An arginine stands on a loop of our target, between a strand bearing an aspartate and a helix that exposes isoleucine, leucine and methionine. The target is HPr, a phosphocarrier protein from Bacillota, and the binder is an antibody Fv. All structures and outcomes here come from computation, with no experimental measurement behind them.

Target sequence: MIQFQVTVMVEGGLHARPAALLVNRAAQSQSKITLNKGDKQADGRSILGIMTLGVSQGDSLTVRVEGSDEEHVAEVIQQMFSHSL

Starting design: VH: DVQLQESGPSLVKPSQTLSLTCSVTGDSITSSLWSWIRKFPGNRLEYMGYVLSEENTGYNPSLKSRISITRDTSKNQYYLDLNSVTTEDTATYYCANLVRDYWGQGTLVTVSA VL: DIVLTQSPATLSVTPGNSVSLSCRASQSVLDNLHWYQQKSHESPRLLIKYASERESGIPSRFRGRGRGTRFRLSINSVETEDFGMYFCQQDSELPLTFGGGTKLEIK

Predicted structure:
């Protein structure tokens, strides 16, 4: 299991389009991806779940990745938040 | 124990605004994203839109600028307003939380002269 | 919008027999495809999430499979309480969309 923090940089936060990008990446992985903002938790496969976190630009999220490809998936997700999210 | 209950008129005239209320008990509406879905005669379902906050709403493009979904956190309620209705808006309307699979019982709204 | 096409529109079956319902998506939804049941005068109920994961409390006779654009819901040994409407629904992108439904009725 790999756990790390990311900062949301996209204007408008994790609204529909950024959430869909994350969902598509999660659906391609062999790992379970979980996002937390404080006490709120979302399944990385759930577009409405991710949006429910209510994340704004500049907010910090905790990402947990657990599975057979967790190291690769964790790296890809960190890059997504660095460049696109 | 979360419950959702739709309320509002069962009959609306063409060109008027259809206004519905969803009352939520057992959870705070500020904790989640809340949706409206409708089912037409003939069993076709349409996702109408959601409200997460006053600044975060989203609507099905098929409804364009006719739809507004708002909330009142002090009453723990959220609302549907659908402008300029026609007979084609006759449907059963559901409030729902699709993340948790919570649905209201549905309310039939007939649009008729 | 992603169009979900369900077939057949109506499926007549004698209790005890098995059935398979189809849902086809106009573009890949990966495994973001869910199945709902709706009986007369009831709200929809989630049966299967993410193509194949049964929701809590759903009998094991319900099985989902598929990925991408083609999905199926199987019901082994249909019981009388299983009759009603079945809808697939995608949440790969907004707006969320539903299939046109399959009515499962007694033969």
């Amino acid at each position: 299991m790999i756990q790390f923090q990311v900062t949301v940089m996209v204007e408008g936060g994790l609204h529909a389009r950024p959430a869909a990008l994350l969902v598509n990446r999660a659906a391609q992985s062999q790992s379970k991806i979980t996002l937390n903002k404080g006490d709120k938790q979302a399944d990385g496969r759930s577009i409405l779940g991710i949006m429910t976190l209510g994340v704004s630009q500049g907010d910090s999220l905790t990402v947990r990745v657990e599975g057979s490809d967790e190291e690769h998936v964790a790296e890809v997700i960190q890059q997504m938040f660095s460049h696109s999210l | 124990d979360v419950q959702l209950q739709e309320s509002g008129p069962s009959l609306v005239k063409p060109s008027q605004t259809l206004s519905l209320t969803c009352s939520v008990t057992g959870d705070s509406i500020t904790s989640s994203l809340w949706s409206w879905i409708r089912k037409f005669p003939g069993n076709r379902l349409e996702y109408m839109g959601y409200v997460l906050s006053e600044e975060n709403t989203g609507y099905n493009p098929s409804l364009k600028s006719r739809i507004s979904i708002t909330r009142d956190t002090s009453k723990n309620q959220y609302y549907l307003d659908l402008n300029s209705v026609t007979t084609e808006d006759t449907a059963t309307y559901y409030c729902a939380n699709l993340v948790r699979d919570y649905w209201g019982q549905g309310t039939l709204v007939t649009v008729s002269a | 919008d992603i169009v979900l096409t369900q077939s057949p529109a109506t499926l007549s079956v004698t209790p005890g027999n098995s059935v398979s319902l189809s849902c086809r998506a106009s573009q890949s939804v990966l495994d973001n495809l869910h199945w709902y049941q709706q009986k007369s005068h009831e709200s929809p109920r989630l049966l299967i999430k993410y193509a194949s994961e049964r929701e809590s409390g759903i009998p094991s006779r319900f099985r989902g499979r598929g990925r991408g654009t083609r999905f199926r819901l199987s019901i082994n040994s249909v019981e009388t309480e299983d009759f009603g409407m079945y809808f697939c629904q995608q949440d790969s992108e907004l707006p969320l969309t539903f299939g046109g439904g399959t009515k499962l009725e007694i033969k």

Numbering runs sequentially along each chain. Binder residues are marked VH or VL, and unmarked residues belong to the target.

At the outset, VL Asn32, VL Tyr50 and VL Glu53 gather around Arg45, while VH Leu33, VH Leu98, VH Val99 and VL Leu96 surround Leu48. Each round mutates the current lead, the best design so far, and is judged against it.

## Round 1: VL 32

What happens when VL p.Asn32Asp puts a negative charge in CDR-L1?

Result: The variant ranks far lower. VL Asn32 hydrogen bonds to the backbone of Arg45, and with aspartate the complex cannot be modelled reliably. An amide can donate a hydrogen bond to a backbone carbonyl and a carboxylate cannot, which may be the difficulty.

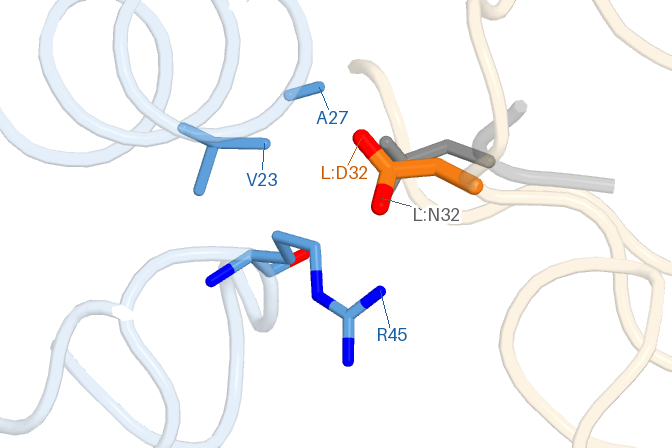
VL p.Asn32Asp beside Val23, Ala27 and Arg45, with the old side chain gray, the new one orange and target residues blue. Only one of the repeated predictions is pictured each time, with dashes for its possible hydrogen bonds; the text counts only contacts that most of the models share.

## Round 2: VH 98, VL 50 and VL 53

How does VH p.Leu98Phe in CDR-H3 fare alongside VL p.Tyr50Leu and VL p.Glu53Arg in CDR-L2?

Result: Predicted affinity is much lower, and no trustworthy pose emerges. In the lead, VH Leu98 rests on Leu48, VL Tyr50 lies against Arg45, and VL Glu53 forms a salt bridge with that arginine. Facing one positive charge with another is a plausible problem, but the mutations cannot be judged separately.

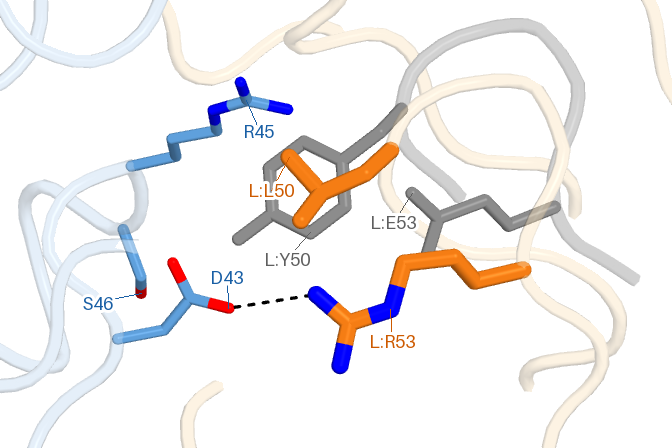
VL p.Tyr50Leu and VL p.Glu53Arg with Asp43, Arg45 and Ser46.

## Round 3: VH 32, VL 52 and VL 96

What comes of three conservative mutations, VH p.Ser32Thr in CDR-H1, VL p.Ser52Thr in CDR-L2 and VL p.Leu96Ile in CDR-L3?

Result: The modelled interface improves, and all three enter the current lead. VH Thr32 only grazes Thr52, as serine did, and VL 52 still has no lasting contact. VL Ile96 takes over the packing against Leu48. With the partners unchanged, the contacts do not explain the gain or single out a mutation.

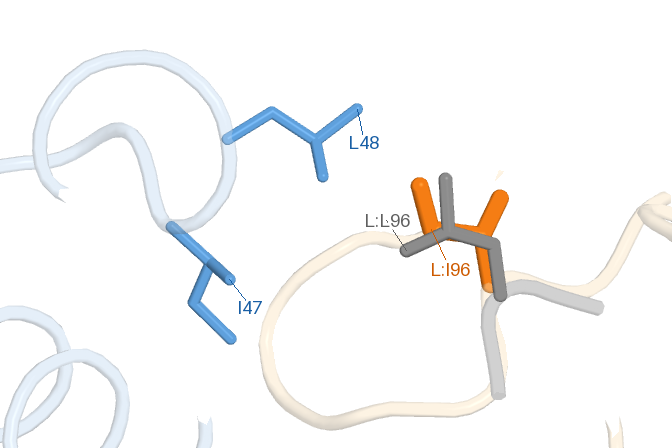
VL p.Leu96Ile with Ile47 and Leu48.

## Round 4: VL 50

What does removing a hydroxyl from CDR-L2 with VL p.Tyr50Phe do?

Result: This is a poorer predicted binder. Tyrosine packs against Arg45, whereas phenylalanine reaches Asp43 and Ser46 as well. Touching more residues need not mean fitting better: these neighbours are all polar, and probably suit a ring with a polar tip.

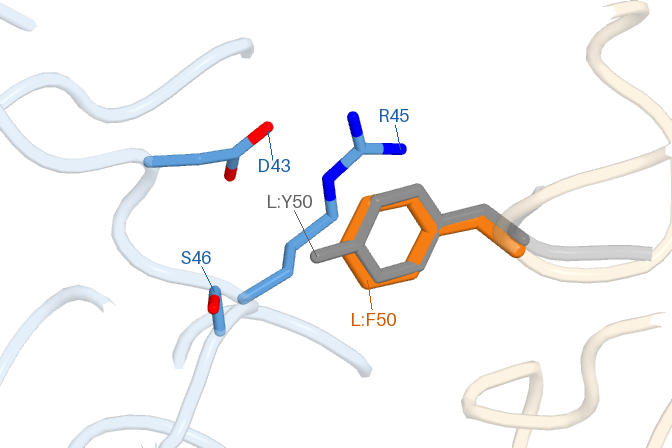
VL p.Tyr50Phe with Asp43, Arg45 and Ser46.

## Round 5: VL 30

How does moving a side-chain branch, with VL p.Leu30Ile in CDR-L1, affect the design?

Result: It is predicted to bind more tightly and becomes the current lead. Leucine lies against Asn24 and Ala27, while isoleucine shifts along that helix to Ala27 and Gln28. Elsewhere, VH Leu33 loses its contact with Met51. Branching closer to the backbone may fit the surface around the small alanine more snugly.

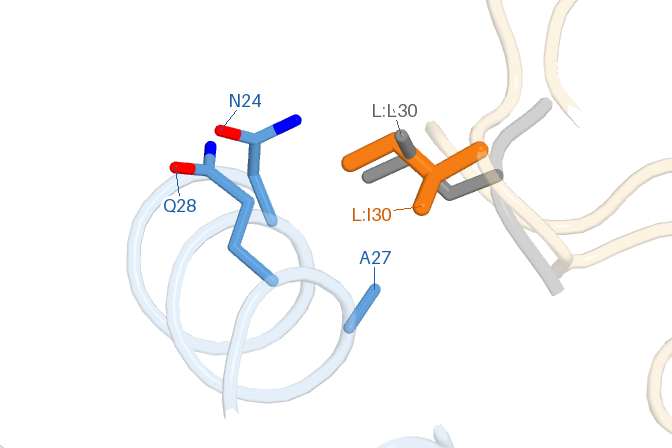
VL p.Leu30Ile with Asn24, Ala27 and Gln28.

## Round 6: VH 52

And what of the same exchange in CDR-H2, VH p.Leu52Ile?

Result: The design ranks lower. The side chain leaves Thr52 for Met51, while VH Val99 gains contact with Gly49 and VL Ser92 hydrogen bonds to Asn24. Those additions do not compensate. Leucine's shape may sit better at this end of the helix, a reminder that the two isomers are not interchangeable.

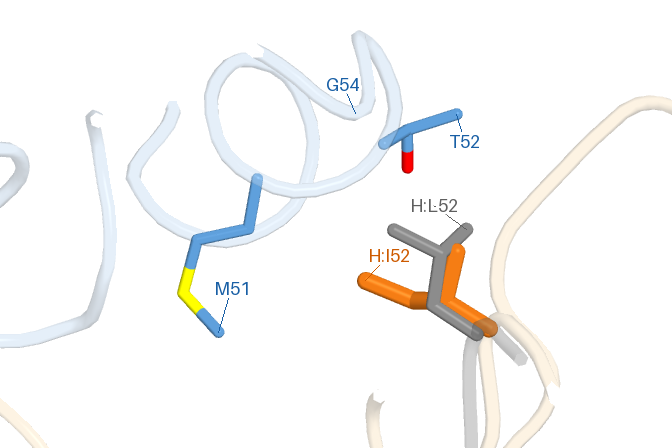
VH p.Leu52Ile with Met51, Thr52 and Gly54.

## Round 7: VH 30, VH 52 and VL 94

What follows from combining VH p.Thr30Ser in CDR-H1, VH p.Leu52Phe in CDR-H2 and VL p.Leu94Asp in CDR-L3?

Result: The modelled interface deteriorates sharply, leaving no dependable pose. In the lead, VH Thr30 just brushes Lys40, VH Leu52 meets Thr52, and VL Leu94 nestles against Ala16, Ile47 and Met51. A carboxylate in that nonpolar patch would be costly to strip of water, though the bulkier phenylalanine could also contribute.

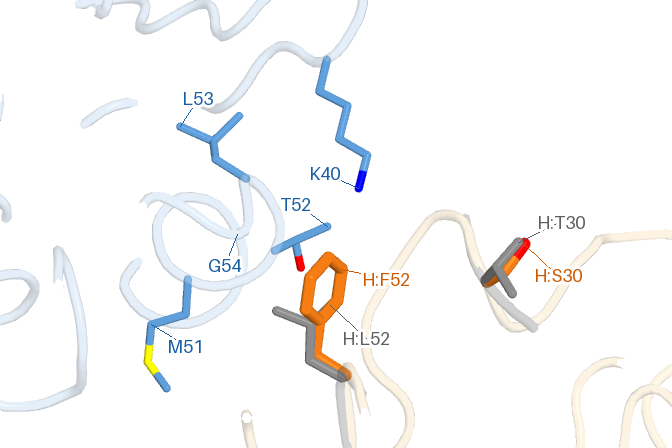
VH p.Leu52Phe and VH p.Thr30Ser, laid onto the earlier design's pose, with Lys40, Met51, Thr52 and Gly54.

## Round 8: VH 32, VL 30 and VL 95

Where do VH p.Thr32Gly in CDR-H1, VL p.Ile30Tyr in CDR-L1 and VL p.Pro95Tyr in CDR-L3 take us?

Result: This is a far poorer predicted binder. VH 32 still skims Thr52, VL Tyr30 keeps Ala27 and Gln28, and VL 95 makes no persistent contact either way. VH Leu33 regains Met51, but VL Leu94 loses Ile47. Such modest shifts hardly explain the fall. Adding glycine and removing proline may loosen the loops.

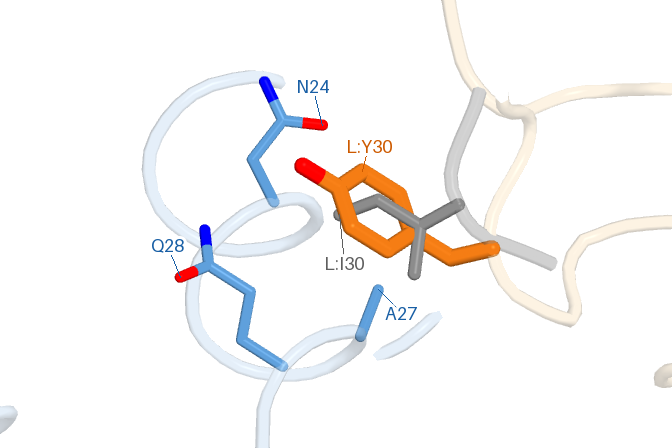
VL p.Ile30Tyr with Asn24, Ala27 and Gln28.

## Round 9: VH 33

What if VH p.Leu33Ala trims this CDR-H1 side chain to a methyl group?

Result: Predicted affinity is much lower. The packing against Leu48 disappears, and the alanine instead hydrogen bonds to Thr52 through its backbone. VH Tyr50 picks up Leu48, and VL Ser92 bonds to Asn24. Apparently none of this replaces the nonpolar bulk that leucine sets against Leu48.

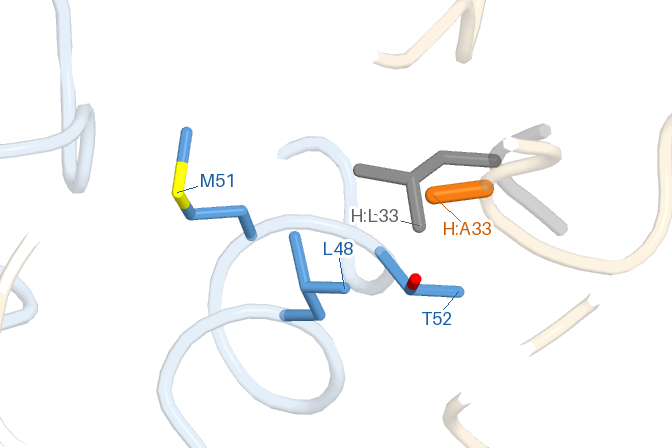
VH p.Leu33Ala with Leu48, Met51 and Thr52.

## Round 10: VL 50

How does a small polar side chain perform in CDR-L2, with VL p.Tyr50Asn?

Result: It ranks far lower, and its placement on the target is uncertain. Asparagine lacks the broad face that tyrosine lays against Arg45. Together with round 4, this suggests that both ring and hydroxyl count, and that losing the ring costs more.

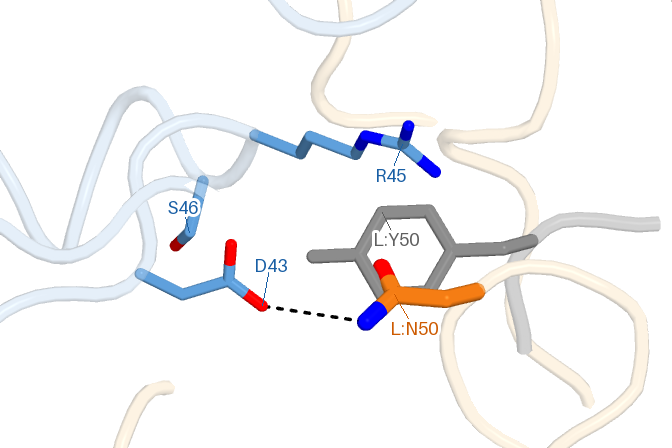
VL p.Tyr50Asn with Asp43, Arg45 and Ser46.

## Round 11: VH 52

What does a polar ring in CDR-H2, VH p.Leu52His, bring?

Result: The variant is predicted to bind more weakly. Histidine keeps the packing against Thr52 and adds a hydrogen bond to its backbone. VH Thr32 also bonds to Thr52, and VH Leu33 recovers Met51. The contacts alone would not predict a loss; perhaps the new bonds fail to repay the cost of burying polar groups.

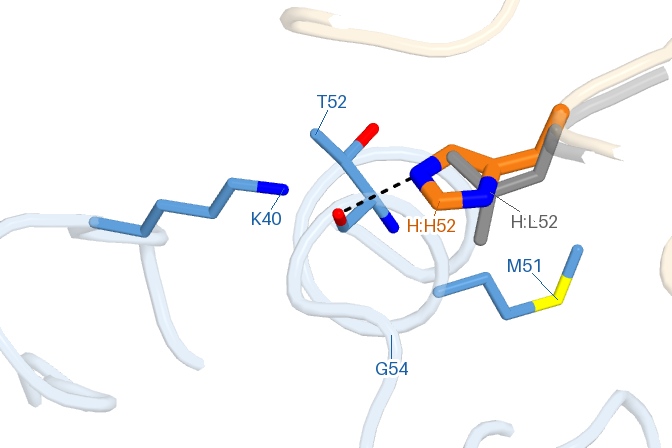
VH p.Leu52His with Lys40, Met51, Thr52 and Gly54.

## Round 12: VL 96

How does an unbranched side chain in CDR-L3, VL p.Ile96Met, compare?

Result: The modelled interface deteriorates. Methionine touches Leu48 just as isoleucine does, while VH Leu33 gains Met51 and VL Ser92 bonds to Asn24. These contacts offer no clear cause, although a flexible methionine may pay more to settle into place than a compact, branched residue.

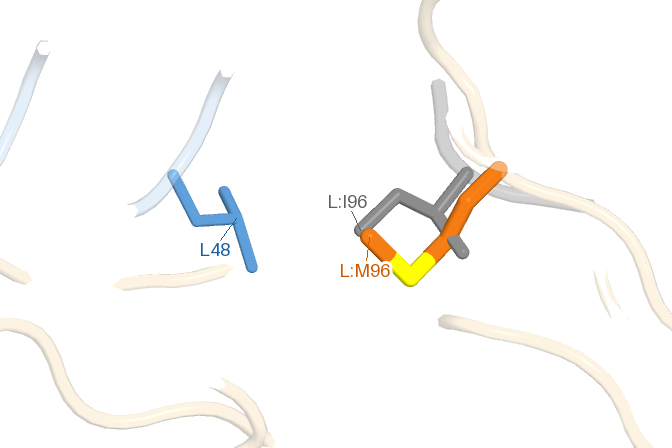
VL p.Ile96Met with Leu48.

## Round 13: VL 92

What is the effect of trading a hydroxyl for a hydrocarbon in CDR-L3, with VL p.Ser92Leu?

Result: This is a better predicted binder, and it takes over as the current lead. Serine lightly touches Ala20, Val23 and Ile47, and leucine lightly touches Val23, Asn24, Ala27 and Ile47. VH Leu33 regains Met51 as VL Leu94 lets it go. Leucine may cover this largely nonpolar patch better, though such faint contacts make that tentative.

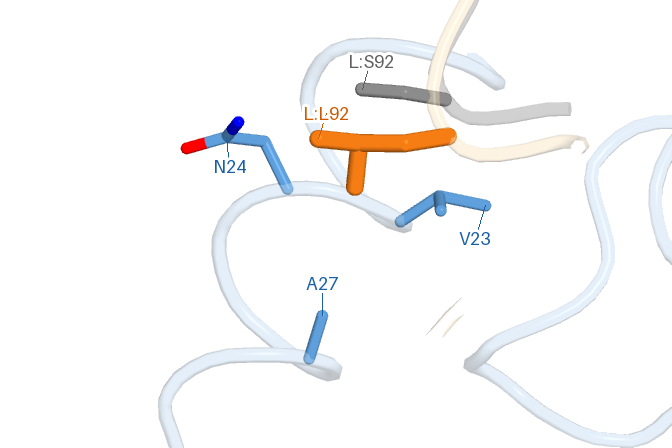
VL p.Ser92Leu with Val23, Asn24 and Ala27.

## Round 14: VL 31, VL 32 and VL 50

How do VL p.Asp31Trp and VL p.Asn32Asp in CDR-L1 combine with VL p.Tyr50Arg in CDR-L2?

Result: The design ranks far lower, with no reliable pose to inspect. In the lead, VL Asp31 grazes Ala27, VL Asn32 bonds to the Arg45 backbone, and VL Tyr50 covers Asp43 and Arg45. The aspartate at VL 32 was costly alone in round 1, so we learn little about the tryptophan or the arginine.

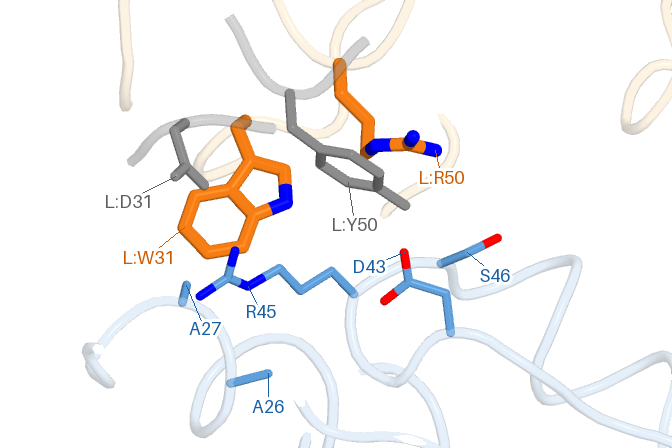
VL p.Tyr50Arg and VL p.Asp31Trp with Ala27, Asp43, Arg45 and Ser46.

## Round 15: VH 33, VH 50 and VH 52

What happens when VH p.Leu33Ser shrinks a CDR-H1 residue while VH p.Tyr50Trp and VH p.Leu52Tyr enlarge two in CDR-H2?

Result: Predicted binding is much weaker. VH Leu33 packs against Leu48 and Met51, whereas serine only brushes Leu48 and Thr52. VH Trp50 keeps Met51 and adds Leu48. VH 52 moves from the fringes of Met51 and Thr52 onto Gly54. As in round 9, losing VH Leu33 is a likely contributor, though it is not isolated here.

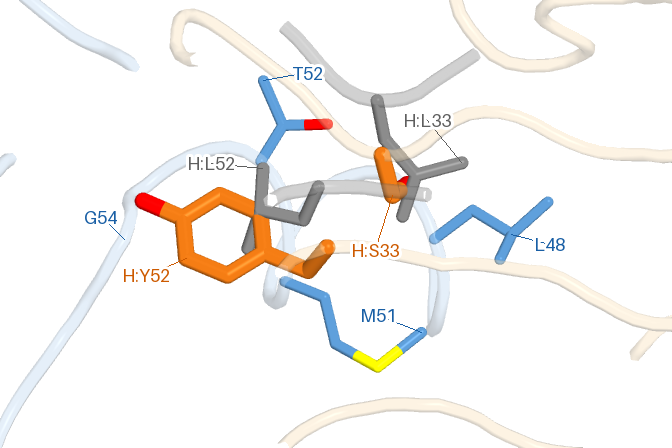
VH p.Leu52Tyr and VH p.Leu33Ser with Leu48, Met51, Thr52 and Gly54.

## Round 16: VL 32

How does VL p.Asn32Asp behave alone, now that its neighbours VL 30 and VL 92 have changed?

Result: Again it is a far poorer predicted binder. This time a pose is available: the hydrogen bond to the Arg45 backbone is gone, and the aspartate only skims Val23, Ala27 and Arg45. VL Asp31 gains a salt bridge with Arg45, and framework residue VL Arg67 bonds to the Ala27 backbone. Neither seems to substitute for the amide.

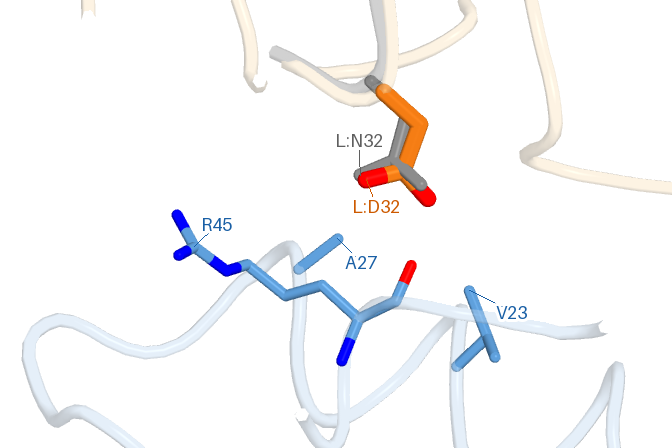
VL p.Asn32Asp with Val23, Ala27 and Arg45.

## Round 17: VL 92

What does a positive charge in CDR-L3, VL p.Leu92Lys, do?

Result: The modelled interface deteriorates markedly. Lysine keeps faint contact with Val23, Asn24 and Ile47, exchanging Ala27 for Ala20. VL Arg67 bonds to the Ala27 backbone, and VL Leu94 regains Met51. The lysine meets no acidic partner, so an unpaired charge beside nonpolar residues is a reasonable explanation.

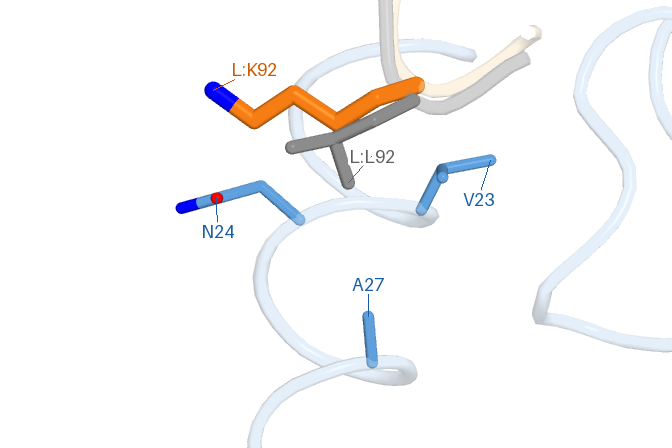
VL p.Leu92Lys with Val23, Asn24 and Ala27.

## What this target wants

The best design is the lead from round 13. It carries VH p.Ser32Thr, VL p.Leu30Ile, VL p.Ser52Thr, VL p.Ser92Leu and VL p.Leu96Ile, ranks far higher than the start, and has a confidently modelled interface.

Final design: VH: DVQLQESGPSLVKPSQTLSLTCSVTGDSITSTLWSWIRKFPGNRLEYMGYVLSEENTGYNPSLKSRISITRDTSKNQYYLDLNSVTTEDTATYYCANLVRDYWGQGTLVTVSA VL: DIVLTQSPATLSVTPGNSVSLSCRASQSVIDNLHWYQQKSHESPRLLIKYATERESGIPSRFRGRGRGTRFRLSINSVETEDFGMYFCQQDLELPITFGGGTKLEIK

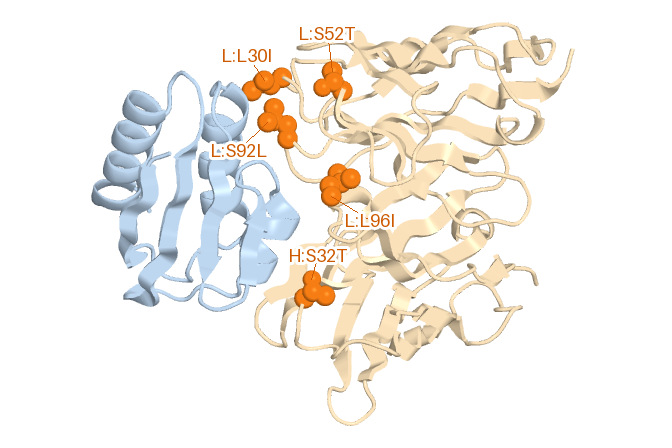
The whole final complex, with the target pale blue, the binder pale orange and side chains that differ from the start as orange spheres.

Around Arg45, the predictions favor an amide at VL 32 for the backbone hydrogen bond and a tyrosine at VL 50 lying across Arg45 and Asp43. VL Glu53 supplies a salt bridge, though it is never tested alone.

Around Leu48, they favor branched nonpolar side chains, with leucine at VH 33 and isoleucine over methionine at VL 96. VH Leu98 and VH Val99 complete that cluster, VH Tyr50 meets Met51, and VL Leu94 covers Ala16 and Ile47. At the edges, they prefer isoleucine at VL 30 against Ala27, and leucine at both VL 92 and VH 52.

They argue against aspartate at VL 32, lysine at VL 92, a small residue at VH 33, and giving up either the ring or the hydroxyl of VL Tyr50. Extra hydrogen bonds elsewhere do not make up for losing a well-fitted side chain in these models.